Client: The target is a tetratricopeptide repeat protein from Fischerella thermalis: MNRGIAYYRQGKYDLAIADYNQTLSINSKSVDAYINRGIAYRRQGKYKLAIADYHRAISFTNTTCHTAFYQNKSDHT

The starting nanobody, numbered sequentially like the target, is: QVKLQESGGGLVQPGESLTLSCAVSVRSSGDILVGWYRQAPGKQREMVASILGEGYARYLDSVKGRFTVSRDNTKNTVKLQMNSLKPEDTAIYYCNAFLLRIDSASSYWGQGTQVTVSS

Predicted complex (target, then binder):
């Protein structure tokens, strides 16, 4: 996954997605890998694939959208 | 700074309509997935609708065809149009902003607005 993040930051979205896919083949419930792949798809303009990945990530933090993954926190200013 | 404020809740009769609004005050260079969630007493919170950008929406099956989510970027608002309301739709409705960033994602919740459909 760290190589995929580096590819994403270079704008190499297809290579980033390939690394995220490899992460997901090892851990099919990786919340971070789904979020990162969705972001890469969104940068490619692939909105349907992006939103599907975001929803998969949400489903693995529990389908009722528990706050365990996300907290009420102050935005840093 | 992120601030979410829901409005538009109330008491209605079955078959009536309501429009919920979420004022979304957020500064982010990344994508924002805005979702409407609801929680009825004794039940788990569930996502009702979400929208990415201006046109990519998803819906809970039980509200599909009755509810429509839309986003007005010029007013920084996301609206949930709720038609053909049923007693089963009674819940507190929450707006959520999911800030999608590659190395940190974060989620912010509004305080909720009550929708009551009399039985």
């Amino acid at each position: 996954m760290n190589r995929g993040i580096a590819y994403y930051r270079q704008g190499k979205y297809d290579l980033a997605i390939a690394d995220y896919n490899q992460t997901l083949s090892i851990n099919s419930k990786s919340v971070d890998a789904y979020i990162n792949r969705g972001i890469a798809y969104r940068r490619q303009g692939k909105y349907k694939l992006a939103i599907a990945d975001y929803h998969r990530a949400i489903s693995f933090t529990n389908t009722t959208c528990h706050t365990a993954f996300y907290q009420n926190k102050s935005d840093h200013t | 700074q992120v601030k979410l404020q829901e409005s538009g809740g109330g008491l209605v009769q079955p078959g009536e309509s309501l429009t919920l609004s979420c004022a979304v005050s957020v500064r982010s260079s990344g994508d924002i997935l805005v979702g409407w969630y609801r929680q009825a007493p004794g039940k788990q919170r569930e996502m009702v609708a979400s929208i990415l950008g201006e046109g990519y929406a998803r819906y809970l099956d039980s509200v599909k065809g009755r509810f429509t989510v839309s986003r007005d970027n010029t007013k920084n608002t996301v609206k949930l149009q709720m038609n053909s309301l049923k007693p089963e739709d009674t819940a507190i409705y929450y707006c959520n902003a999911f800030l999608l960033r590659i190395d940190s994602a974060s989620s912010y919740w509004g305080q909720g607005t009550q929708v009551t459909v009399s039985s």

Consultant: All the structures and binding outcomes we discuss are computed predictions rather than measurements.

Client: The first step makes Asp31→Ala/Ser107→Phe in the binder. Asp31, in CDR1, forms a salt bridge with target Arg42, and Ser107, in CDR3, touches target Tyr70. What happens?

Consultant: The pair is predicted to be neutral, so the starting design remains the reference, our best so far. The binder shifts and Ala31 has no lasting contact, while Phe107 meets target Ile35, Ala57, Ile58, Thr61 and Tyr70. New hydrophobic contact may offset the lost salt bridge.

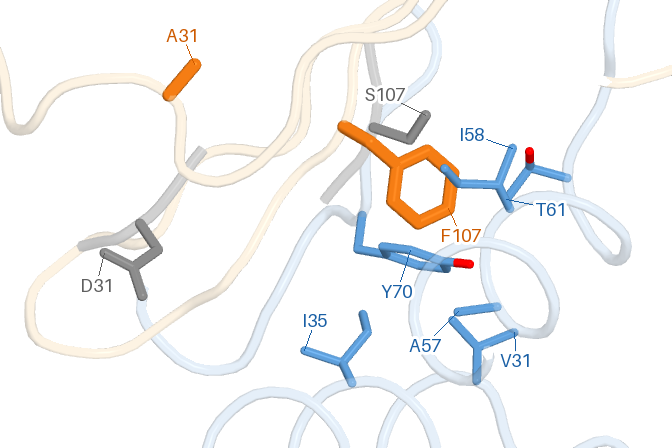
Asp31→Ala/Ser107→Phe near target Ile35, Ile58 and Tyr70, with old side chains gray, new ones orange and target residues blue. Throughout, dashed lines are the polar contacts of just the one model drawn; the text counts only contacts that most of the models share.

Client: What about Phe98→Leu/Leu100→Ile in CDR3? Phe98 rests against target Ile35, Ile58 and Phe69, and Leu100 against target Ile39 and Tyr54.

Consultant: Computed binding goes up, and this becomes the reference. Leu98 trades Phe69 for Tyr54, while Ile100 keeps its partners. The binder repositions, and its framework Tyr37 gains a hydrogen bond to target His55. These aliphatic side chains may fit the hydrophobic helix surface better, though neither substitution can be credited alone.

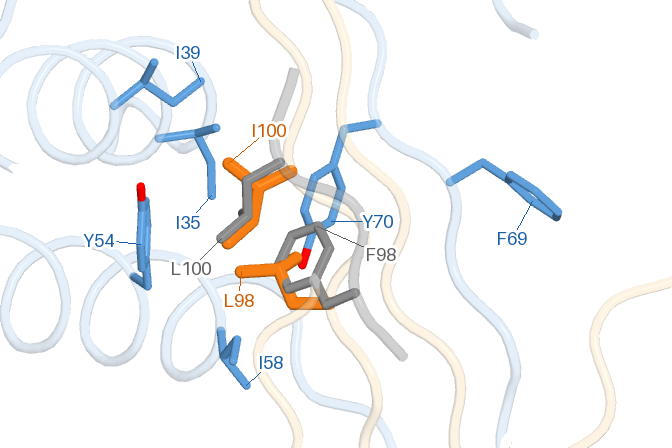
Phe98→Leu/Leu100→Ile with target Ile35, Ile39, Tyr54 and Ile58.

Client: Next is Asp103→Arg/Ser107→Ala, both in CDR3. Asp103 touches target Ile5 and forms a salt bridge with target Arg9; Ser107 only grazes target Thr67 and Ala68.

Consultant: Computed binding is about level, and the reference stays. Arg103 keeps Ile5 and hydrogen-bonds to target Asn2, but sits near Arg9's like charge. Ala107 meets target Phe69. The gains may balance the repulsion, or the salt bridge may matter little.

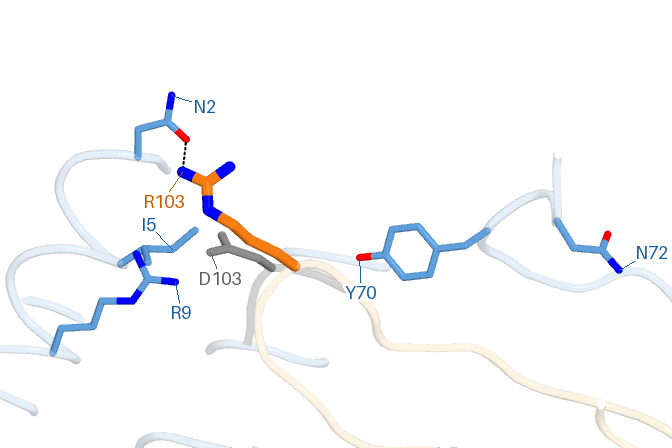
Asp103→Arg with target Asn2, Ile5 and Arg9.

Client: And Asp31→Gly/Leu52→Asn? Asp31 pairs with target Arg42, and Leu52, in CDR2, lies against target Ile51 and Tyr54.

Consultant: The variant is predicted to bind far more weakly and is dropped. It has no reliable placement, so there are no contacts to read. Since losing Asp31 is tolerated in the first step, I suspect the polar asparagine facing a hydrophobic patch, although glycine could also loosen CDR1.

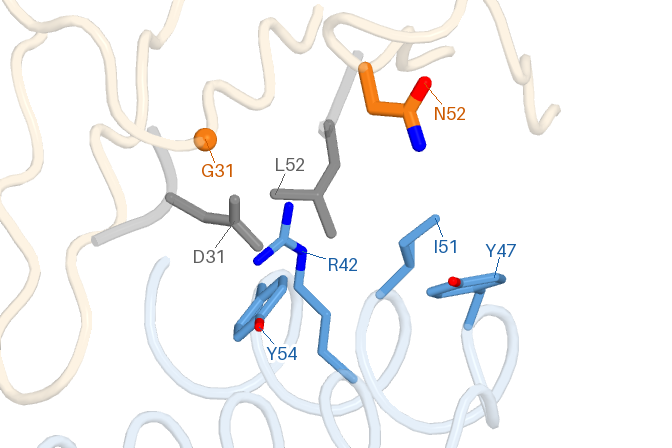
Asp31→Gly/Leu52→Asn with target Arg42, Tyr47, Ile51 and Tyr54.

Client: How does Leu52→Phe/Asp103→Trp fare? It replaces the same leucine, on target Ile51 and Tyr54, and the aspartate beside target Ile5 and Arg9.

Consultant: It performs much like the reference in silico and is not kept. Phe52 retains only Ile51. Trp103 lies against target Tyr8 and Arg9, with a backbone hydrogen bond to target Gln71, while binder Ile100 and Ile102 lose some packing. The rings seem to exchange contacts without a net gain.

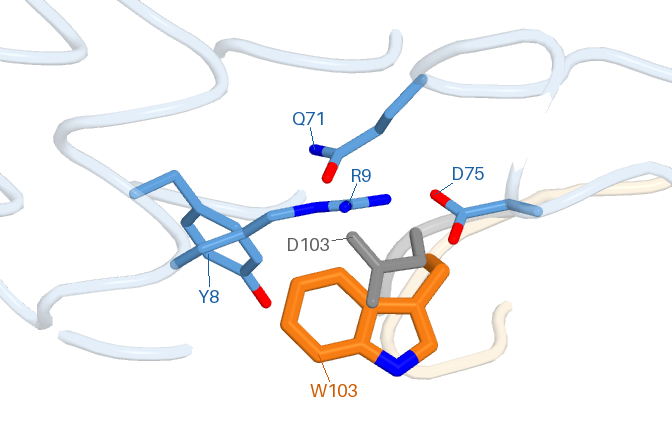
Asp103→Trp with target Tyr8, Arg9 and Gln71.

Client: Now Tyr56→Trp/Ser104→Phe. Tyr56, in CDR2, contacts target Tyr47 and Ile51, while Ser104, in CDR3, has no regular partner.

Consultant: The predicted effect is negative, so the reference stands. Trp56 keeps Tyr47 but loses Ile51, Phe104 merely brushes target Tyr70, and binder Leu98 comes away from target Ile35. The extra bulk appears to cost packing, though either substitution could be responsible.

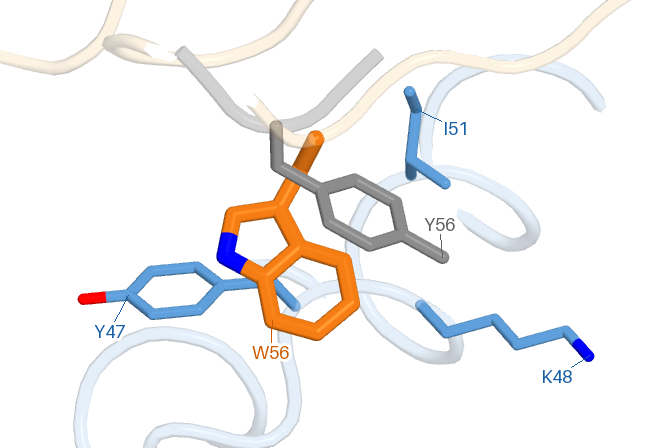
Tyr56→Trp with target Tyr47, Lys48 and Ile51.

Client: What does Tyr56→Gln do alone, replacing that ring on target Tyr47 and Ile51?

Consultant: Computed binding goes down, and tyrosine stays. Gln56 makes no lasting contact, and the binder shifts, losing contacts that include its framework Met47 with target His55. A flexible amide probably cannot replace the ring's flat packing surface.

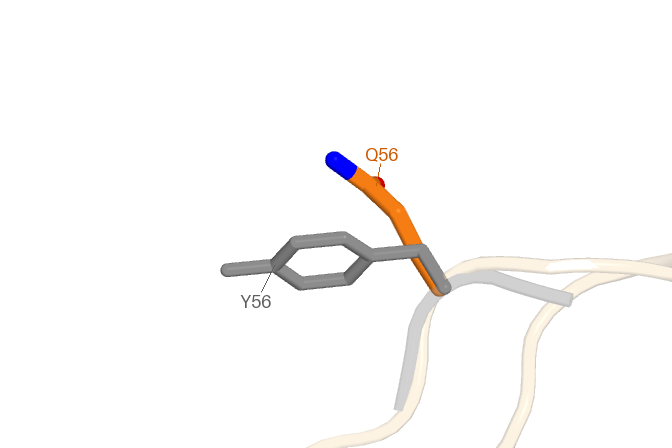
Tyr56→Gln, with the old binder overlaid on the new pose.

Client: Then comes Leu33→Tyr/Leu98→Tyr. Leu33, in CDR1, touches target Tyr54, and Leu98 sits among target Ile35, Tyr54 and Ile58.

Consultant: This underperforms badly in silico, yields no dependable binding arrangement and is set aside. Two larger rings may crowd the center of the interface. Position 98 holds phenylalanine in the starting design, so burying hydroxyl groups could matter as well as size.

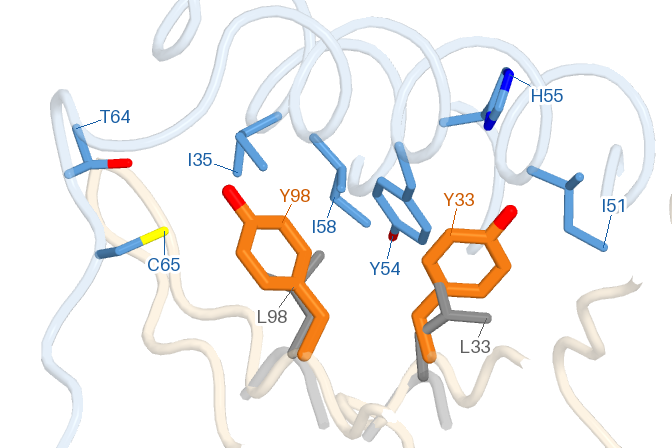
Leu33→Tyr/Leu98→Tyr with target Ile35, Tyr54, His55 and Ile58.

Client: What of Arg101→Tyr/Asp103→Gly in CDR3? Arg101 just skims target Ile35 and Ile39, and Asp103 contacts target Ile5 and Arg9.

Consultant: The pair is predicted to be deleterious and is not kept. The binder shifts, with Tyr101 still only skimming those isoleucines. Gly103 makes a backbone hydrogen bond to target Asn36 but loses both former partners. Since arginine and tryptophan are tolerated there, having no side chain may matter more than losing the charge.

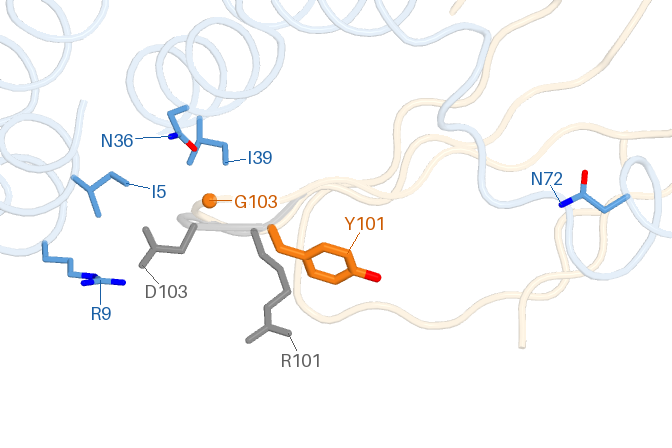
Arg101→Tyr/Asp103→Gly with target Ile5, Arg9, Asn36 and Ile39.

Client: And Leu33→Phe/Asn96→Leu? Leu33 rests on target Tyr54, and Asn96, in CDR3, lightly touches target Ile58.

Consultant: The variant is predicted to bind more weakly, leaving the reference unchanged. Phe33 reaches target Ile51, Tyr54 and His55, and Leu96 settles against Ile58. However, binder Leu98 loses Ile58, and binder Ile102 loses target Tyr8 and Asn36. The local gains seem to come at the expense of CDR3's fit.

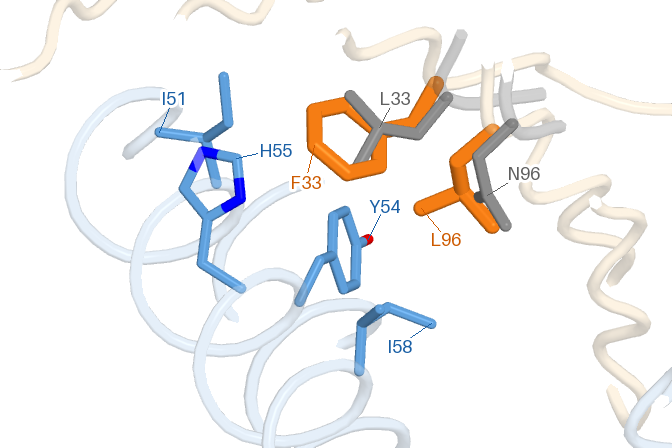
Leu33→Phe/Asn96→Leu with target Ile51, Tyr54, His55 and Ile58.

Client: How about Leu52→Glu/Asn96→Pro? Leu52 covers target Ile51 and Tyr54, and Asn96 has that light contact with target Ile58.

Consultant: Computed binding falls steeply, no trustworthy complex emerges, and the pair is discarded. Glutamate would put a charge against a hydrophobic patch, while proline may distort the strand leading into CDR3. Either could explain it.

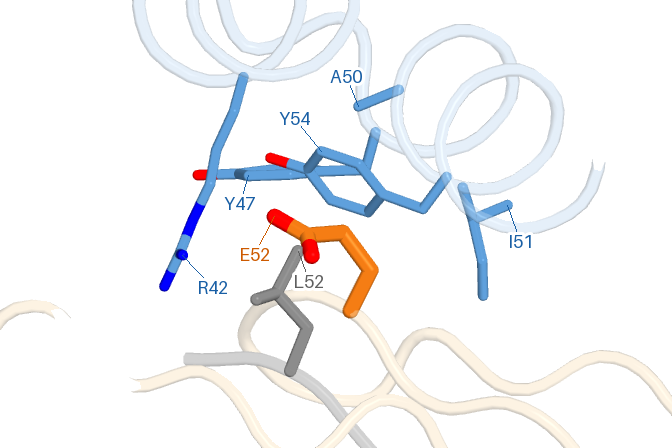
Leu52→Glu with target Arg42, Tyr47, Ile51 and Tyr54.

Client: Next is Arg58→Ser/Asp103→Arg. Arg58, in CDR2, touches target Ile51, and Asp103 still contacts target Ile5 and Arg9.

Consultant: This outperforms the reference in silico and replaces it. Ser58 keeps Ile51, and Arg103 touches target Ile5 and Tyr70 despite the nearby charge of Arg9. Arg103 is neutral alongside Ala107, which hints that shortening residue 58 helps, but no variant isolates it and the contacts explain little.

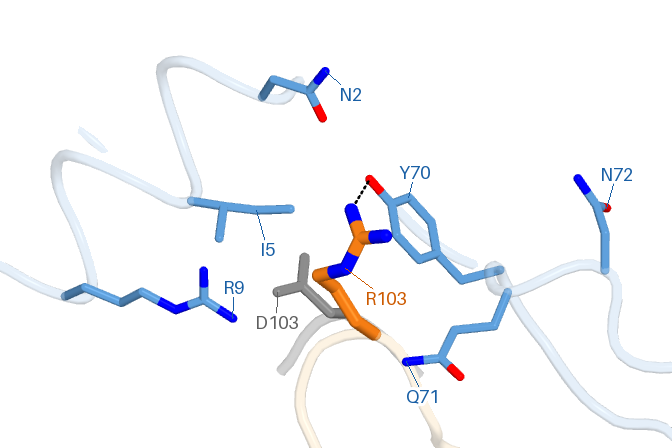
Asp103→Arg with target Ile5, Arg9 and Tyr70.

Client: What happens with Ser58→Ala/Ile102→Val? Ser58 touches target Ile51, and Ile102, in CDR3, nestles among target Ile5, Tyr8, Asn36 and Ile39.

Consultant: Computed binding goes down, so neither is carried forward. Ala58 still meets Ile51, but Val102 loses all those partners and only grazes target Asn72. Valine, one carbon shorter, may be too small to hold the loop in that pocket.

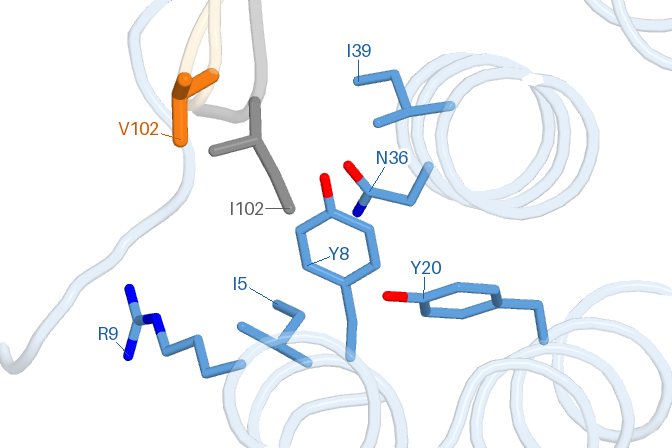
Ile102→Val with target Ile5, Tyr8, Asn36 and Ile39.

Client: And Gly53→Ser/Ser104→Asn, in CDR2 and CDR3 respectively? Neither old residue has a consistent target contact.

Consultant: The predicted effect is positive, giving a new reference. Ser53 hydrogen-bonds to target Arg42, and as the binder shifts, its Leu52 and Glu54 also engage that arginine, the latter through a salt bridge. Asn104 finds no steady partner. The network around Arg42 is the likely reason, though the substitutions are not separated.

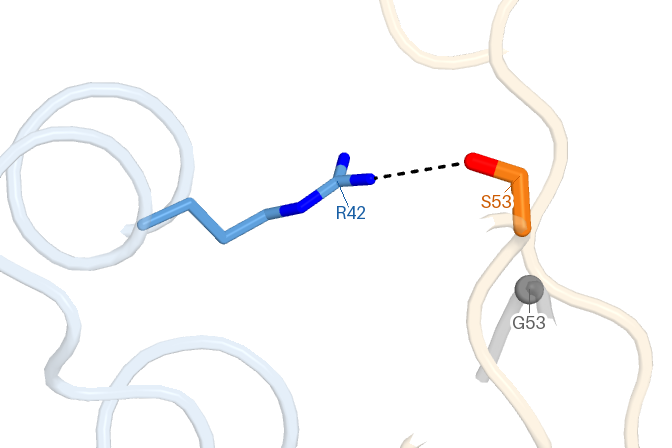
Gly53→Ser with target Arg42.

Client: What about Ala105→Gly alone? This CDR3 alanine leans on target Ile35.

Consultant: It is predicted to be beneficial and joins the reference. Gly105 only brushes target Val31, Asp32 and Ile35, but binder Asn104 gains a backbone hydrogen bond to Asp32, and binder Tyr37 regains contact with target Ile58. Glycine's backbone freedom may let the loop settle more comfortably.

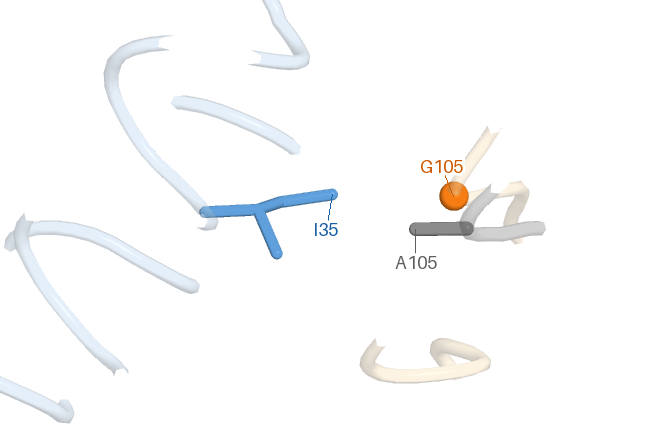
Ala105→Gly with target Ile35.

Client: Now Ile102→Ser/Asn104→Tyr. Ile102 fills its pocket of target Ile5, Tyr8, Asn36 and Ile39, with a backbone hydrogen bond to Asn36. Asn104's backbone bonds to target Asp32.

Consultant: The variant is predicted to bind much more weakly and is dropped. Ser102 hardly reaches Asn36 and Ile39, and Tyr104 just skims target Ile35. Both backbone bonds vanish, and the shifted binder loses the hydrogen bond from its Ser50 to target His55. A small polar residue probably leaves the pocket unfilled, though Tyr104 may contribute.

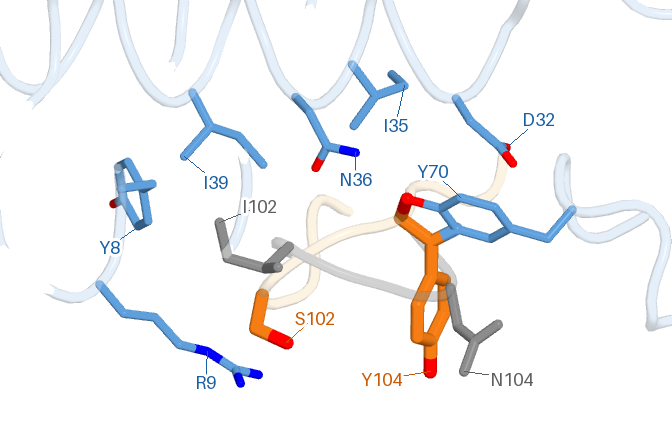
Ile102→Ser/Asn104→Tyr with target Tyr8, Asp32, Ile35, Asn36 and Ile39.

Client: How does Asn96→Pro/Ile102→Tyr compare? Asn96 now rests against target Ile58, and Ile102 occupies the same pocket.

Consultant: Computed binding drops sharply, and the reference holds. Pro96 loses Ile58. Tyr102 keeps target Tyr8, Ile39 and the backbone bond to Asn36, but loses Ile5. Both variants containing Pro96 fare very poorly, which suggests backbone strain, although each carries another plausible cause.

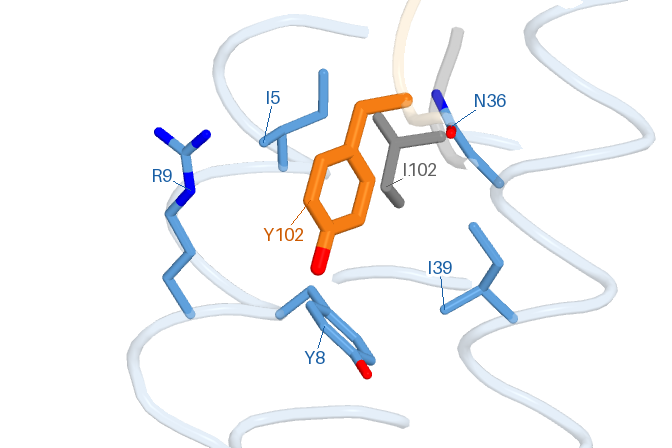
Ile102→Tyr with target Ile5, Tyr8, Asn36 and Ile39.

Client: And Ile102→Leu by itself, replacing the isoleucine among target Ile5, Tyr8, Asn36 and Ile39?

Consultant: It is predicted to be neutral, so isoleucine stays. Leu102 keeps only the Tyr8 contact and the backbone bond to Asn36. The thinner packing does not explain the level result, but an aliphatic side chain of the same size may suffice to position the loop.

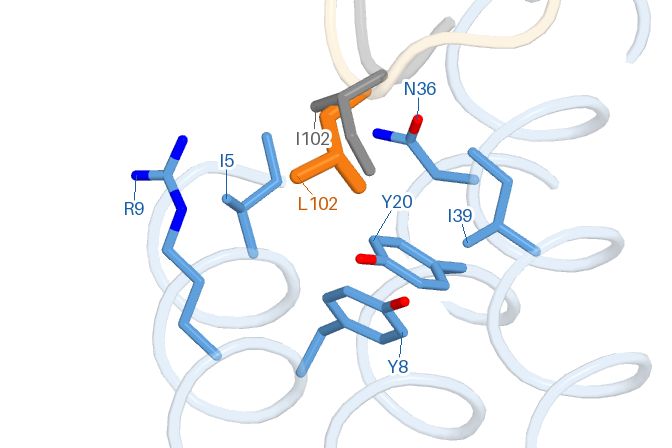
Ile102→Leu with target Ile5, Tyr8, Asn36 and Ile39.

Client: Which design comes out best overall?

Consultant: The one carrying Gly53→Ser/Arg58→Ser/Phe98→Leu/Leu100→Ile/Asp103→Arg/Ser104→Asn/Ala105→Gly. It is predicted to bind far more tightly than the starting design, with a confidently modelled interface: QVKLQESGGGLVQPGESLTLSCAVSVRSSGDILVGWYRQAPGKQREMVASILSEGYASYLDSVKGRFTVSRDNTKNTVKLQMNSLKPEDTAIYYCNALLIRIRNGSSYWGQGTQVTVSS

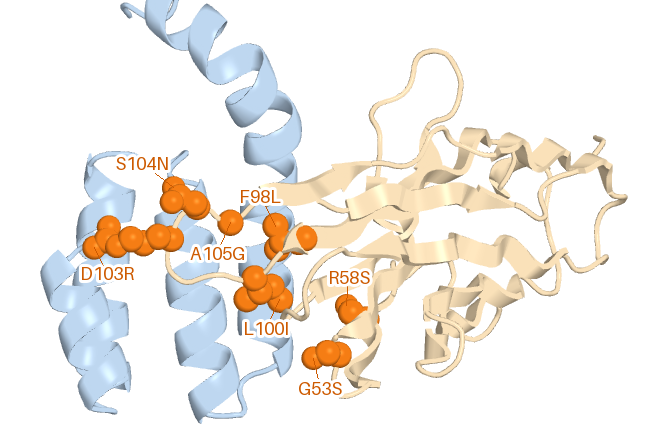
The whole final complex, with the target pale blue, the binder pale orange and side chains that differ from the start as orange spheres.

Client: So what does this target want from a binder?

Consultant: The predictions favor medium-sized aliphatic side chains on its hydrophobic helix faces. Binder Leu33, Leu98 and Ile100 together cover target Ile35, Ile39, Tyr54 and Ile58. Binder position 102 suits isoleucine or leucine near target Tyr8 and Asn36. Around target Tyr47 and Ile51, the preference is for a hydrophobic residue at binder position 52 and tyrosine at 56.

Polar partners complete the modelled interface. Binder Asp31, Ser53 and Glu54 surround target Arg42, while binder Tyr37 and Ser50 hydrogen-bond to target His55. Glycine at binder position 105 is favored, apparently helping CDR3's backbone reach target Asp32. A salt bridge to target Arg9 looks dispensable.

In the binder, the predictions argue against glutamine at 56 and, less certainly because they come from paired substitutions, against polar residues at 52, small ones at 102, glycine at 103, proline at 96 and aromatic rings at 33. Added bulk is worth avoiding wherever it displaces the packing already there.